# Reshaping a nanobody against L-dopachrome isomerase

The starting design was a nanobody (VHH) set against a helix and neighboring loops of L-dopachrome isomerase from Panagrolaimidae. All structures and binding effects described here are computed, not measured, and may be mistaken.

Target sequence: MPVVVFSTDRQLPKEFDQKFVEFLGKTLNKPPENIFVKINDNQRLTLGGTQSPQGTAILEIKAVGIFNPVSNAEFSQKISEHLSEEIQIPPQRILIEFIDLNPSFVGKAGTTIEKLLSRQ

Starting nanobody, numbered sequentially: EVQLVESGGGTVQPGGSLRLSCEVSGTTLKIIYMGWDRQAPGKQRELVATINVKGVTNYADSVKGRFAISRDKDKNTVYLEMNNLKPEDTAVYYCDVLLLDDPRGEFIESWGQGTQVTVSS

In silico complex, binder last:
Amino acid sequence: MPVVVFSTDRQLPKEFDQKFVEFLGKTLNKPPENIFVKINDNQRLTLGGTQSPQGTAILEIKAVGIFNPVSNAEFSQKISEHLSEEIQIPPQRILIEFIDLNPSFVGKAGTTIEKLLSRQ
Amino acid sequence: EVQLVESGGGTVQPGGSLRLSCEVSGTTLKIIYMGWDRQAPGKQRELVATINVKGVTNYADSVKGRFAISRDKDKNTVYLEMNNLKPEDTAVYYCDVLLLDDPRGEFIESWGQGTQVTVSS
């Protein structure tokens, strides 16, 4: 159950959302229908106090049990490549936070992810 | 070594047109996008336009509707058609490219030496 918050100062076309979810599903190896995505475009973002017309992006990717140093490096490369290719944001202005979630601290469907995963 | 060679700069009167070109060679790395920046004397370098491999473009507001970026579909060549040029467009124009060295996980951004565009009466 990944939760992704994507913030950028660029204006995104509406078709971006579907392509992004499909990309995330393939990259994270998760069903796209189980990925929660919040997209904040047209935001005021700076890096070191500066803005760039090429753009800036900050991603928070929250998930249970898929993050480790090796996979995170691969995720960072693939996500940065996708964003640079699709909307031409330079990788140096893309920051990704990988946040490992404790399944007992994530609520869904009126219960926790831990309880959903542990049923018999 | 990646090589970026700009051409097509020059001096024109206000309202004139120029076409810049840039050839990217000397690399087998994946090209992610190509584009143009410019720098006027005493000013910071600014984005002009970018284009990805699928032909999706991005323009600075100051040139939108006057400049058109395009690429040769079969080559690593990018063009900038500049129309209705104004004195404010006077700058050194730099071609740029974003490359990916996939095996190493490294992104490489490279610029050419630049070509001068001067708009004066």

CDR1 lay along the helix, its Lys30 forming salt bridges with target Glu81 and Glu85. CDR2 met target Glu85, Glu86 and Gln88, while CDR3 covered target Gln77, Ser80, Glu81 and Pro91. Framework Leu47 rested against target Pro53 and Gln54. Every mutation below was made in the nanobody.

## I32L and V56N

Ile32 in CDR1 packed against target Glu81, Ser84 and Glu85, while Val56 in CDR2 grazed target Glu86 and Gln88. Predicted engagement of the target intensified with I32L and V56N, and this design became the current lead. Leu32 kept both glutamates but left Ser84, and Asn56 remained peripheral, so the contacts do not explain the gain.

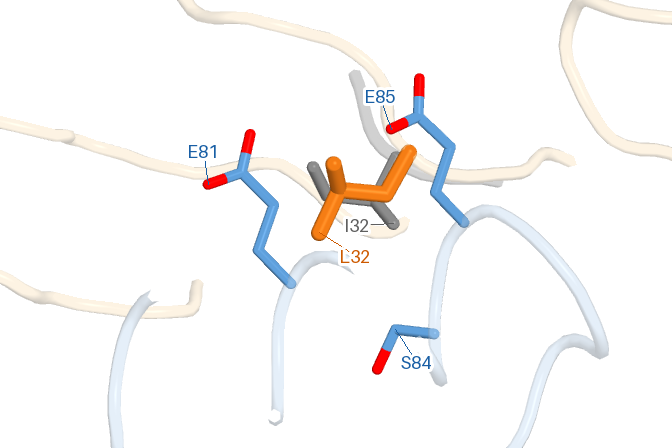
I32L beside target Glu81, Ser84 and Glu85, with the old side chain gray, the new one orange and target residues blue. Throughout, dashed lines are the polar contacts of just the one model drawn; the discussion ignores those that don't recur across predictions.

## N52H and N56K

In CDR2, Asn52 hydrogen-bonded to the backbone of target Glu85 and Glu86, and Asn56 brushed target Glu86 and Gln88. The predicted affinity conferred by N52H and N56K trailed far behind the current lead's. No reliable pose emerged. A bulkier histidine may be unable to reproduce asparagine's backbone bonds, though the lysine could share the blame.

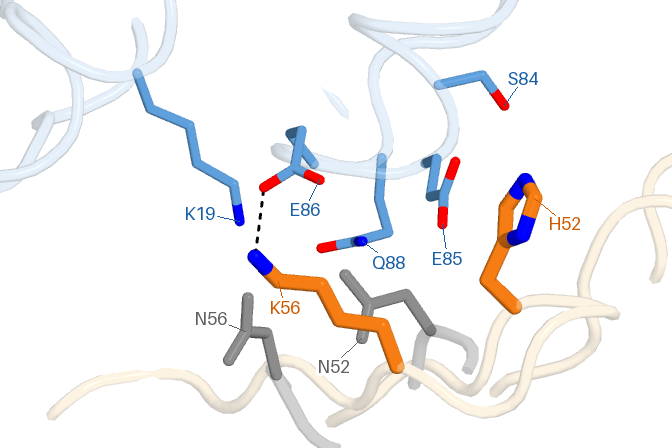
N52H and N56K near target Glu85, Glu86 and Gln88.

## Y33E and N58D

Tyr33 in CDR1 hydrogen-bonded to target Gln54 and packed on Ser84 and Gln88; Asn58 in CDR2 touched target Arg10. With Y33E and N58D, the nanobody was predicted to be a much weaker binder. Its placement became uncertain. Losing the ring and adding two carboxylates near an acidic helix probably outweighed any attraction to Arg10.

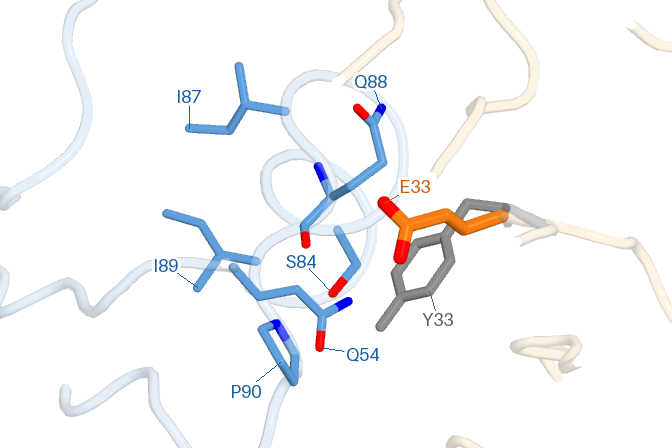
Y33E laid onto the earlier pose, near target Gln54, Ser84 and Gln88.

## L32D and D102F

Leu32 lay against target Glu81 and Glu85. Asp102 in CDR3 bonded to target Gln77 through both backbone and side chain, close to the like charge of Glu81. Modelling placed L32D with D102F far below the current lead, without a dependable pose. Aspartate between two glutamates should be repelled, and phenylalanine cannot make the side-chain hydrogen bond.

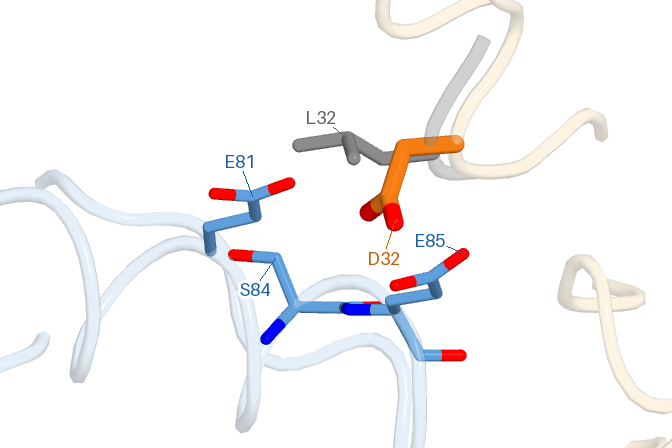
L32D superimposed on the earlier pose, with target Glu81, Ser84 and Glu85.

## L98I and L100G

In CDR3, Leu98 packed on target Pro91, and Leu100 on target Gln77 and Glu81. Computed engagement waned sharply with L98I and L100G. The model could not settle on a binding mode. Isoleucine's branching may fit the proline poorly, or glycine may have loosened the loop.

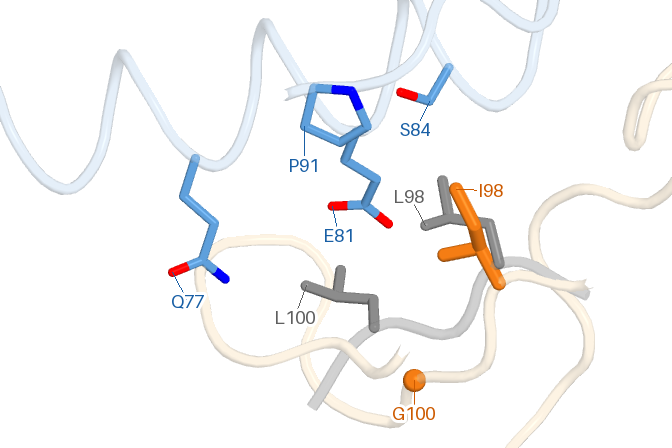
L98I and L100G laid onto the earlier pose, near target Gln77, Glu81 and Pro91.

## V53Y and L98S

Val53 in CDR2 only skimmed target Glu85, while Leu98 supplied the nonpolar contact with target Pro91. Expected affinity with V53Y and L98S fell well short of the current lead's, and the complex was poorly defined. Serine is probably too small and polar to cover the proline, although crowding by Tyr53 is also possible.

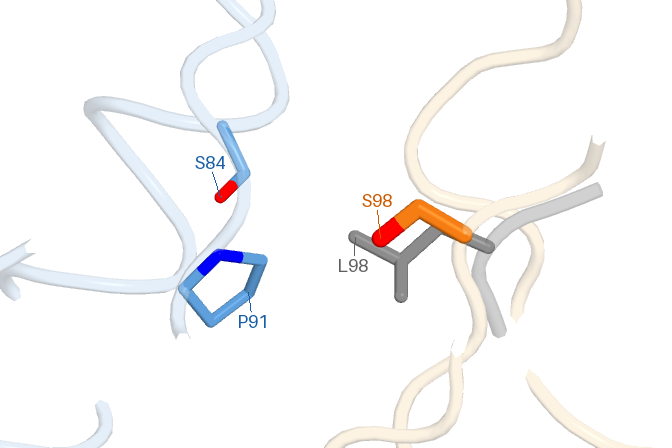
L98S with target Ser84 and Pro91.

## V53P and G105A

Val53 and CDR3's Gly105 made glancing contact with target Glu85 and Gln77, respectively. The V53P and G105A design was a weaker binder in the prediction. Pro53 had no consistent contact, Ala105 remained marginal, and the nanobody's Leu32 lost target Glu85. Both mutations restrict the backbone, which may have shifted the loops.

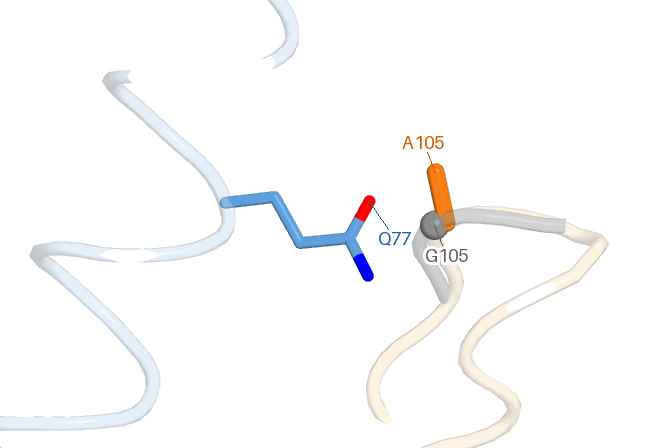
G105A beside target Gln77.

## K54Y and N58Y

Lys54 in CDR2 formed a salt bridge with target Glu86 but sat near the like-charged target Lys19. Asn58 touched target Arg10. The calculation put K54Y with N58Y above the current lead, and both were carried forward.

Tyr54 packed on target Glu85 and Glu86. Tyr58 spread across target Arg10, Ile87 and Gln88 and hydrogen-bonded to the Gln11 backbone. Val53 gained packing on target Glu85, while Tyr33 lost its bond to target Gln54. Broader packing and relief of the lysine repulsion plausibly repaid the lost salt bridge, though neither tyrosine can be credited alone.

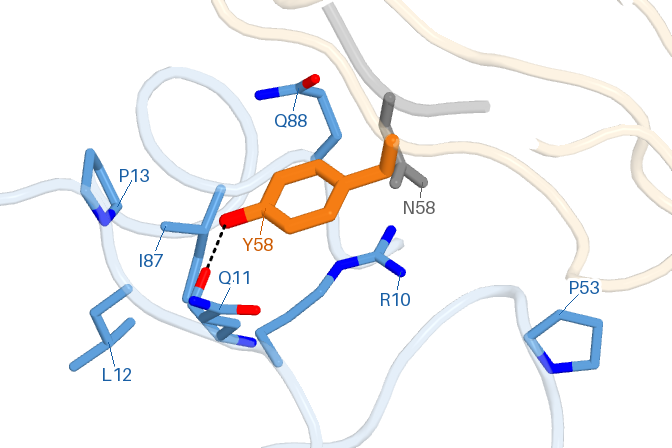
N58Y among target Arg10, Gln11, Ile87 and Gln88.

## N56Y and L100A

Asn56 still hovered beside target Glu86 and Gln88, and Leu100 packed on target Glu81. Modelled engagement strengthened with N56Y and L100A, making this design the current lead. Tyr56 reached target Pro13, and Ala100 retained Glu81, although Asp102 lost its side-chain bond to target Gln77. Aromatic rings pack well on proline, a likely benefit here, but alanine may also have contributed.

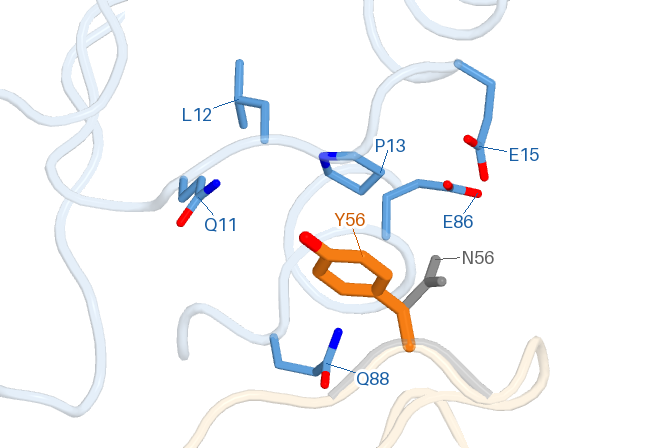
N56Y near target Pro13, Glu86 and Gln88.

## T28S and G105K

Thr28 in CDR1 had no lasting target contact, and Gly105 grazed target Gln77. Predicted affinity with T28S and G105K lagged far behind the current lead's. Ser28 stayed clear, while Lys105 formed a salt bridge with target Glu74 and packed on Gln77. Phe107 also gained target Gln77, and Tyr58 bonded to the target's Pro53 backbone. However, Thr50, Asn52 and Tyr56 lost their links to target Gln88, Glu86 and Pro13, respectively, suggesting that the new contacts came at the expense of CDR2's seating.

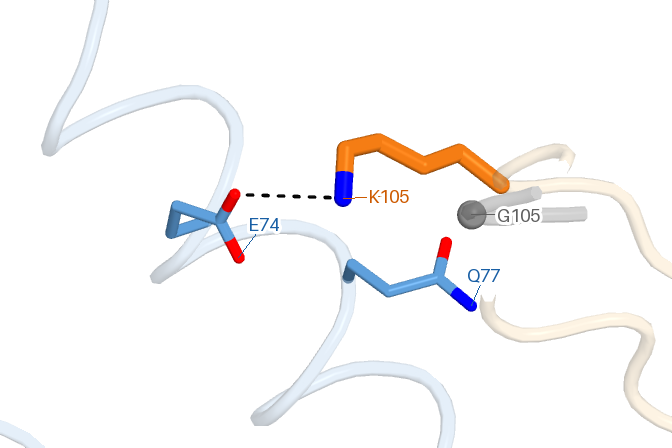
G105K with target Glu74 and Gln77.

## Y33L and Y58L

Tyr33 packed on target Ser84 and Gln88, while Tyr58 spanned target Arg10, Gln11, Ile87 and Gln88. Y33L with Y58L made a far weaker predicted binder, with no trustworthy pose. Leucine keeps hydrophobicity but offers neither a flat face nor a hydroxyl, and one or both sites probably needed more than a greasy side chain.

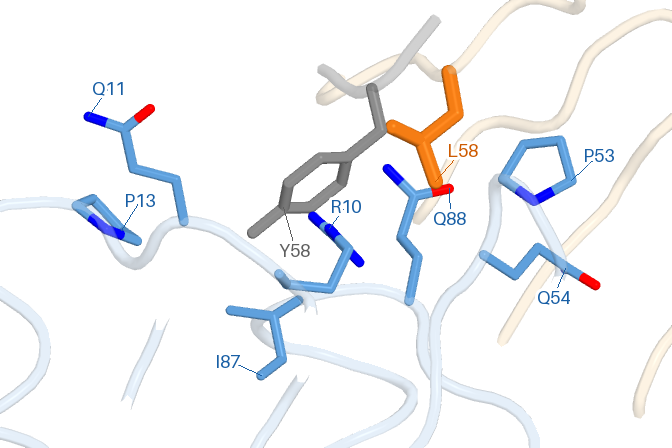
Y58L near target Arg10, Gln11, Ile87 and Gln88.

## G105K and E109R

In CDR3, Gly105 lightly touched target Gln77, and Glu109 made no persistent target contact. G105K with E109R was computed to lie far below the current lead. The docking became ambiguous. The old contacts offer little explanation, though the added positive charge may have disturbed the loop.

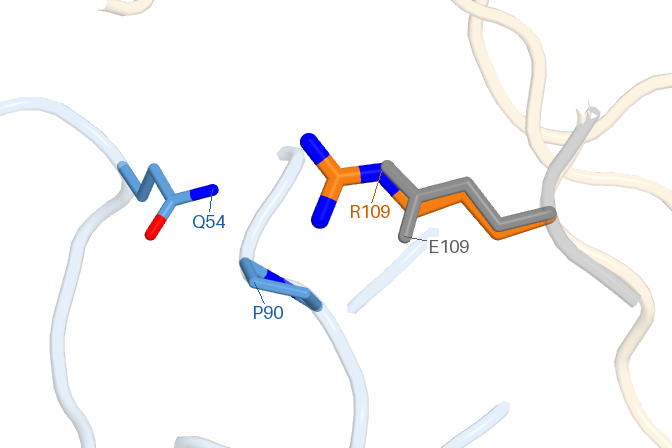
E109R overlaid on the earlier pose, with target Gln54 and Pro90.

## Y56M and Y58E

Tyr56 rested on target Pro13, and Tyr58 joined the target's Arg10 loop to Ile87 and Gln88. Predicted engagement dropped steeply with Y56M and Y58E. Met56 kept Pro13, and Glu58 packed and formed a salt bridge with Arg10, but the Gln11, Ile87 and Gln88 contacts vanished. The ion pair was apparently a poor substitute for tyrosine's reach.

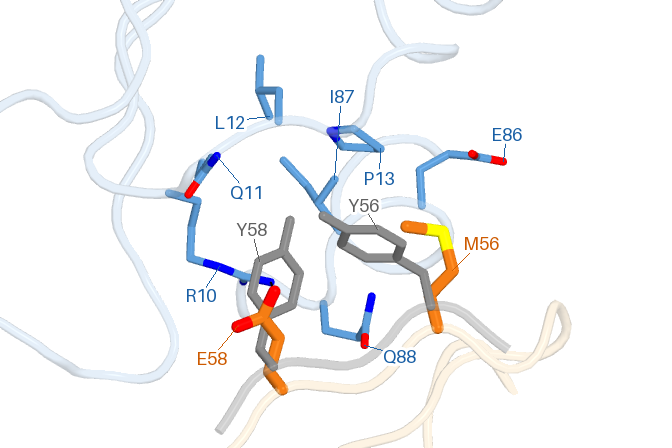
Y56M and Y58E near target Arg10, Pro13, Ile87 and Gln88.

## Y56N and G105K

Tyr56 covered target Pro13, while Gly105 skirted target Gln77. Computed affinity with Y56N and G105K trailed the current lead's. Asn56 gave up Pro13 and merely brushed target Glu86 and Gln88; Lys105 only grazed target Glu74 and Gln77. Phe107 gained packing on Gln77, but Asp102 lost its backbone bond there. This fits a useful role for Tyr56, although the lysine could also account for the decline.

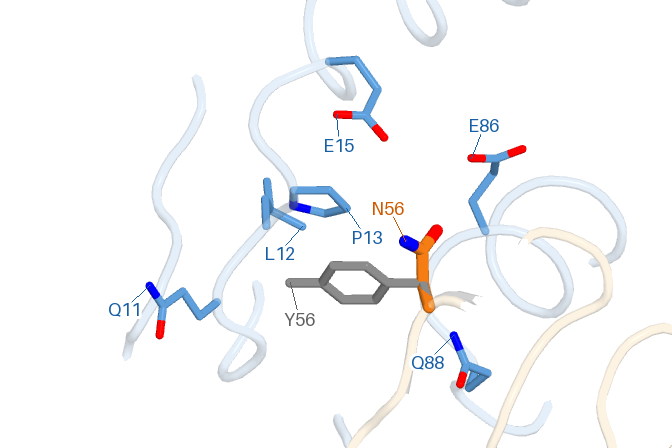
Y56N near target Pro13, Glu86 and Gln88.

## Y54F and Y58F

Tyr54 packed on target Glu85 and Glu86, and Tyr58 supplemented its packing with a bond to the target's Gln11 backbone. The Y54F and Y58F design was expected to bind much more weakly, and its orientation was unresolved. Only two hydroxyls had been removed, implying that at least one mattered.

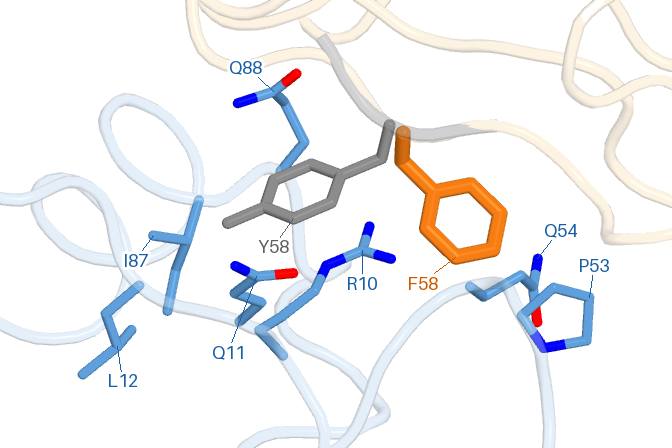
Y58F laid onto the earlier pose, near target Arg10, Gln11, Ile87 and Gln88.

## L98Q and F107K

Leu98 and Phe107 shared target Pro91, with Phe107 also covering target Ser80 and Glu81. Prediction placed L98Q with F107K far beneath the current lead. No convincing complex formed. Two polar side chains probably dismantled the hydrophobic patch around the proline.

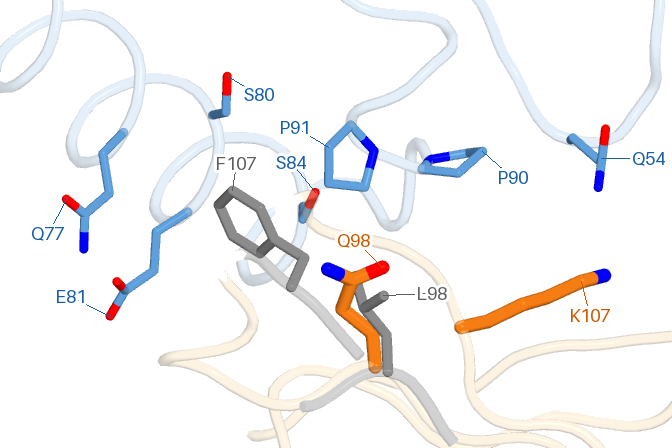
L98Q and F107K superimposed on the earlier pose, with target Ser80, Glu81 and Pro91.

## I51L and Y54F

The backbone of Ile51 in CDR2 hydrogen-bonded to target Gln88, and Tyr54 lay over target Glu85 and Glu86. Modelled engagement faded markedly with I51L and Y54F, leaving the pose in doubt. The contacts give no clear cause. Y54F had now appeared in two such designs, hinting that its hydroxyl suits this acidic surface, but leucine could have moved the backbone.

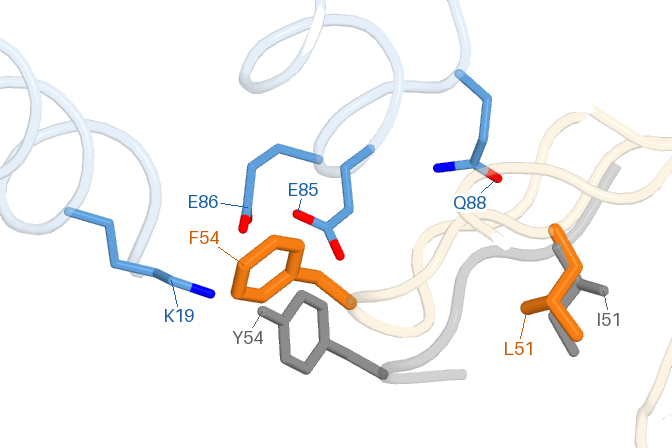
I51L and Y54F overlaid on the earlier pose, near target Glu85, Glu86 and Gln88.

## Y33S and D101Y

Tyr33 leaned on target Ser84 and Gln88, while Asp101 in CDR3 scarcely met target Gln77. Predicted affinity with Y33S and D101Y fell far short of the current lead's, and no firm placement was found. Like glutamate and leucine, serine removed the ring at position 33, a plausible common cause, though each came with a second mutation.

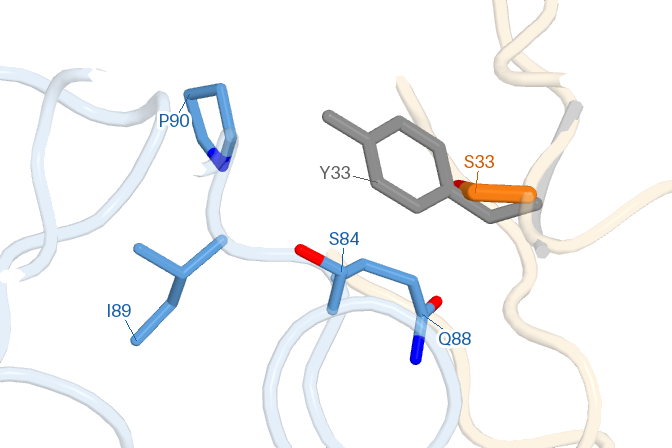
Y33S laid onto the earlier pose, with target Ser84, Gln88 and Pro90.

## The resulting design

The best design carried I32L, K54Y, V56Y (by way of asparagine), N58Y and L100A. It was predicted to bind far better than the start, with a confidently modelled interface.

Final sequence: EVQLVESGGGTVQPGGSLRLSCEVSGTTLKILYMGWDRQAPGKQRELVATINVYGYTYYADSVKGRFAISRDKDKNTVYLEMNNLKPEDTAVYYCDVLLADDPRGEFIESWGQGTQVTVSS

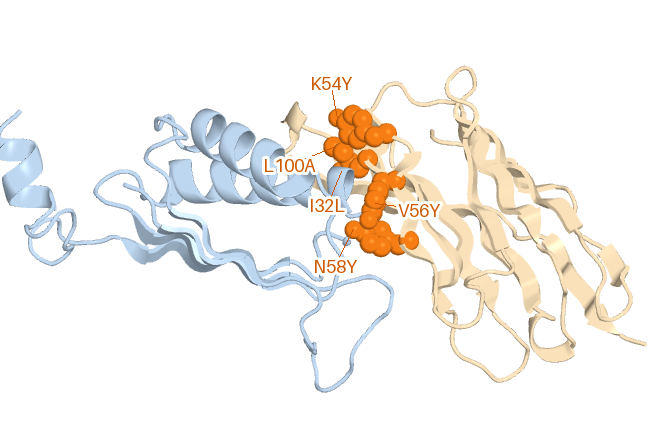
The final complex, with the target pale blue, the nanobody pale orange and side chains differing from the start as orange spheres.

## What this target wants

Because mutations came in pairs, individual preferences remain inferences. The predictions favor a tyrosine-rich CDR2: Tyr54 over target Glu85 and Glu86, Tyr56 on target Pro13, and Tyr58 across target Arg10, Ile87 and Gln88 with a bond to the Gln11 backbone. They favor keeping the hydrogen bonds from Thr50 and the Ile51 backbone to target Gln88, and from Asn52 to the helix backbone.

Along that helix, the favored nanobody offers Lys30 for salt bridges, nonpolar Leu32 and aromatic Tyr33. In CDR3, it keeps Leu98 and Phe107 around target Pro91, while alanine suffices at 100.

The predictions argue against adding acids beside the target's glutamates, stripping the tyrosines of rings or hydroxyls, placing polar groups against Pro91, and replacing Gly105. Designs that gained a salt bridge while losing CDR2 contacts were predicted to bind much more weakly.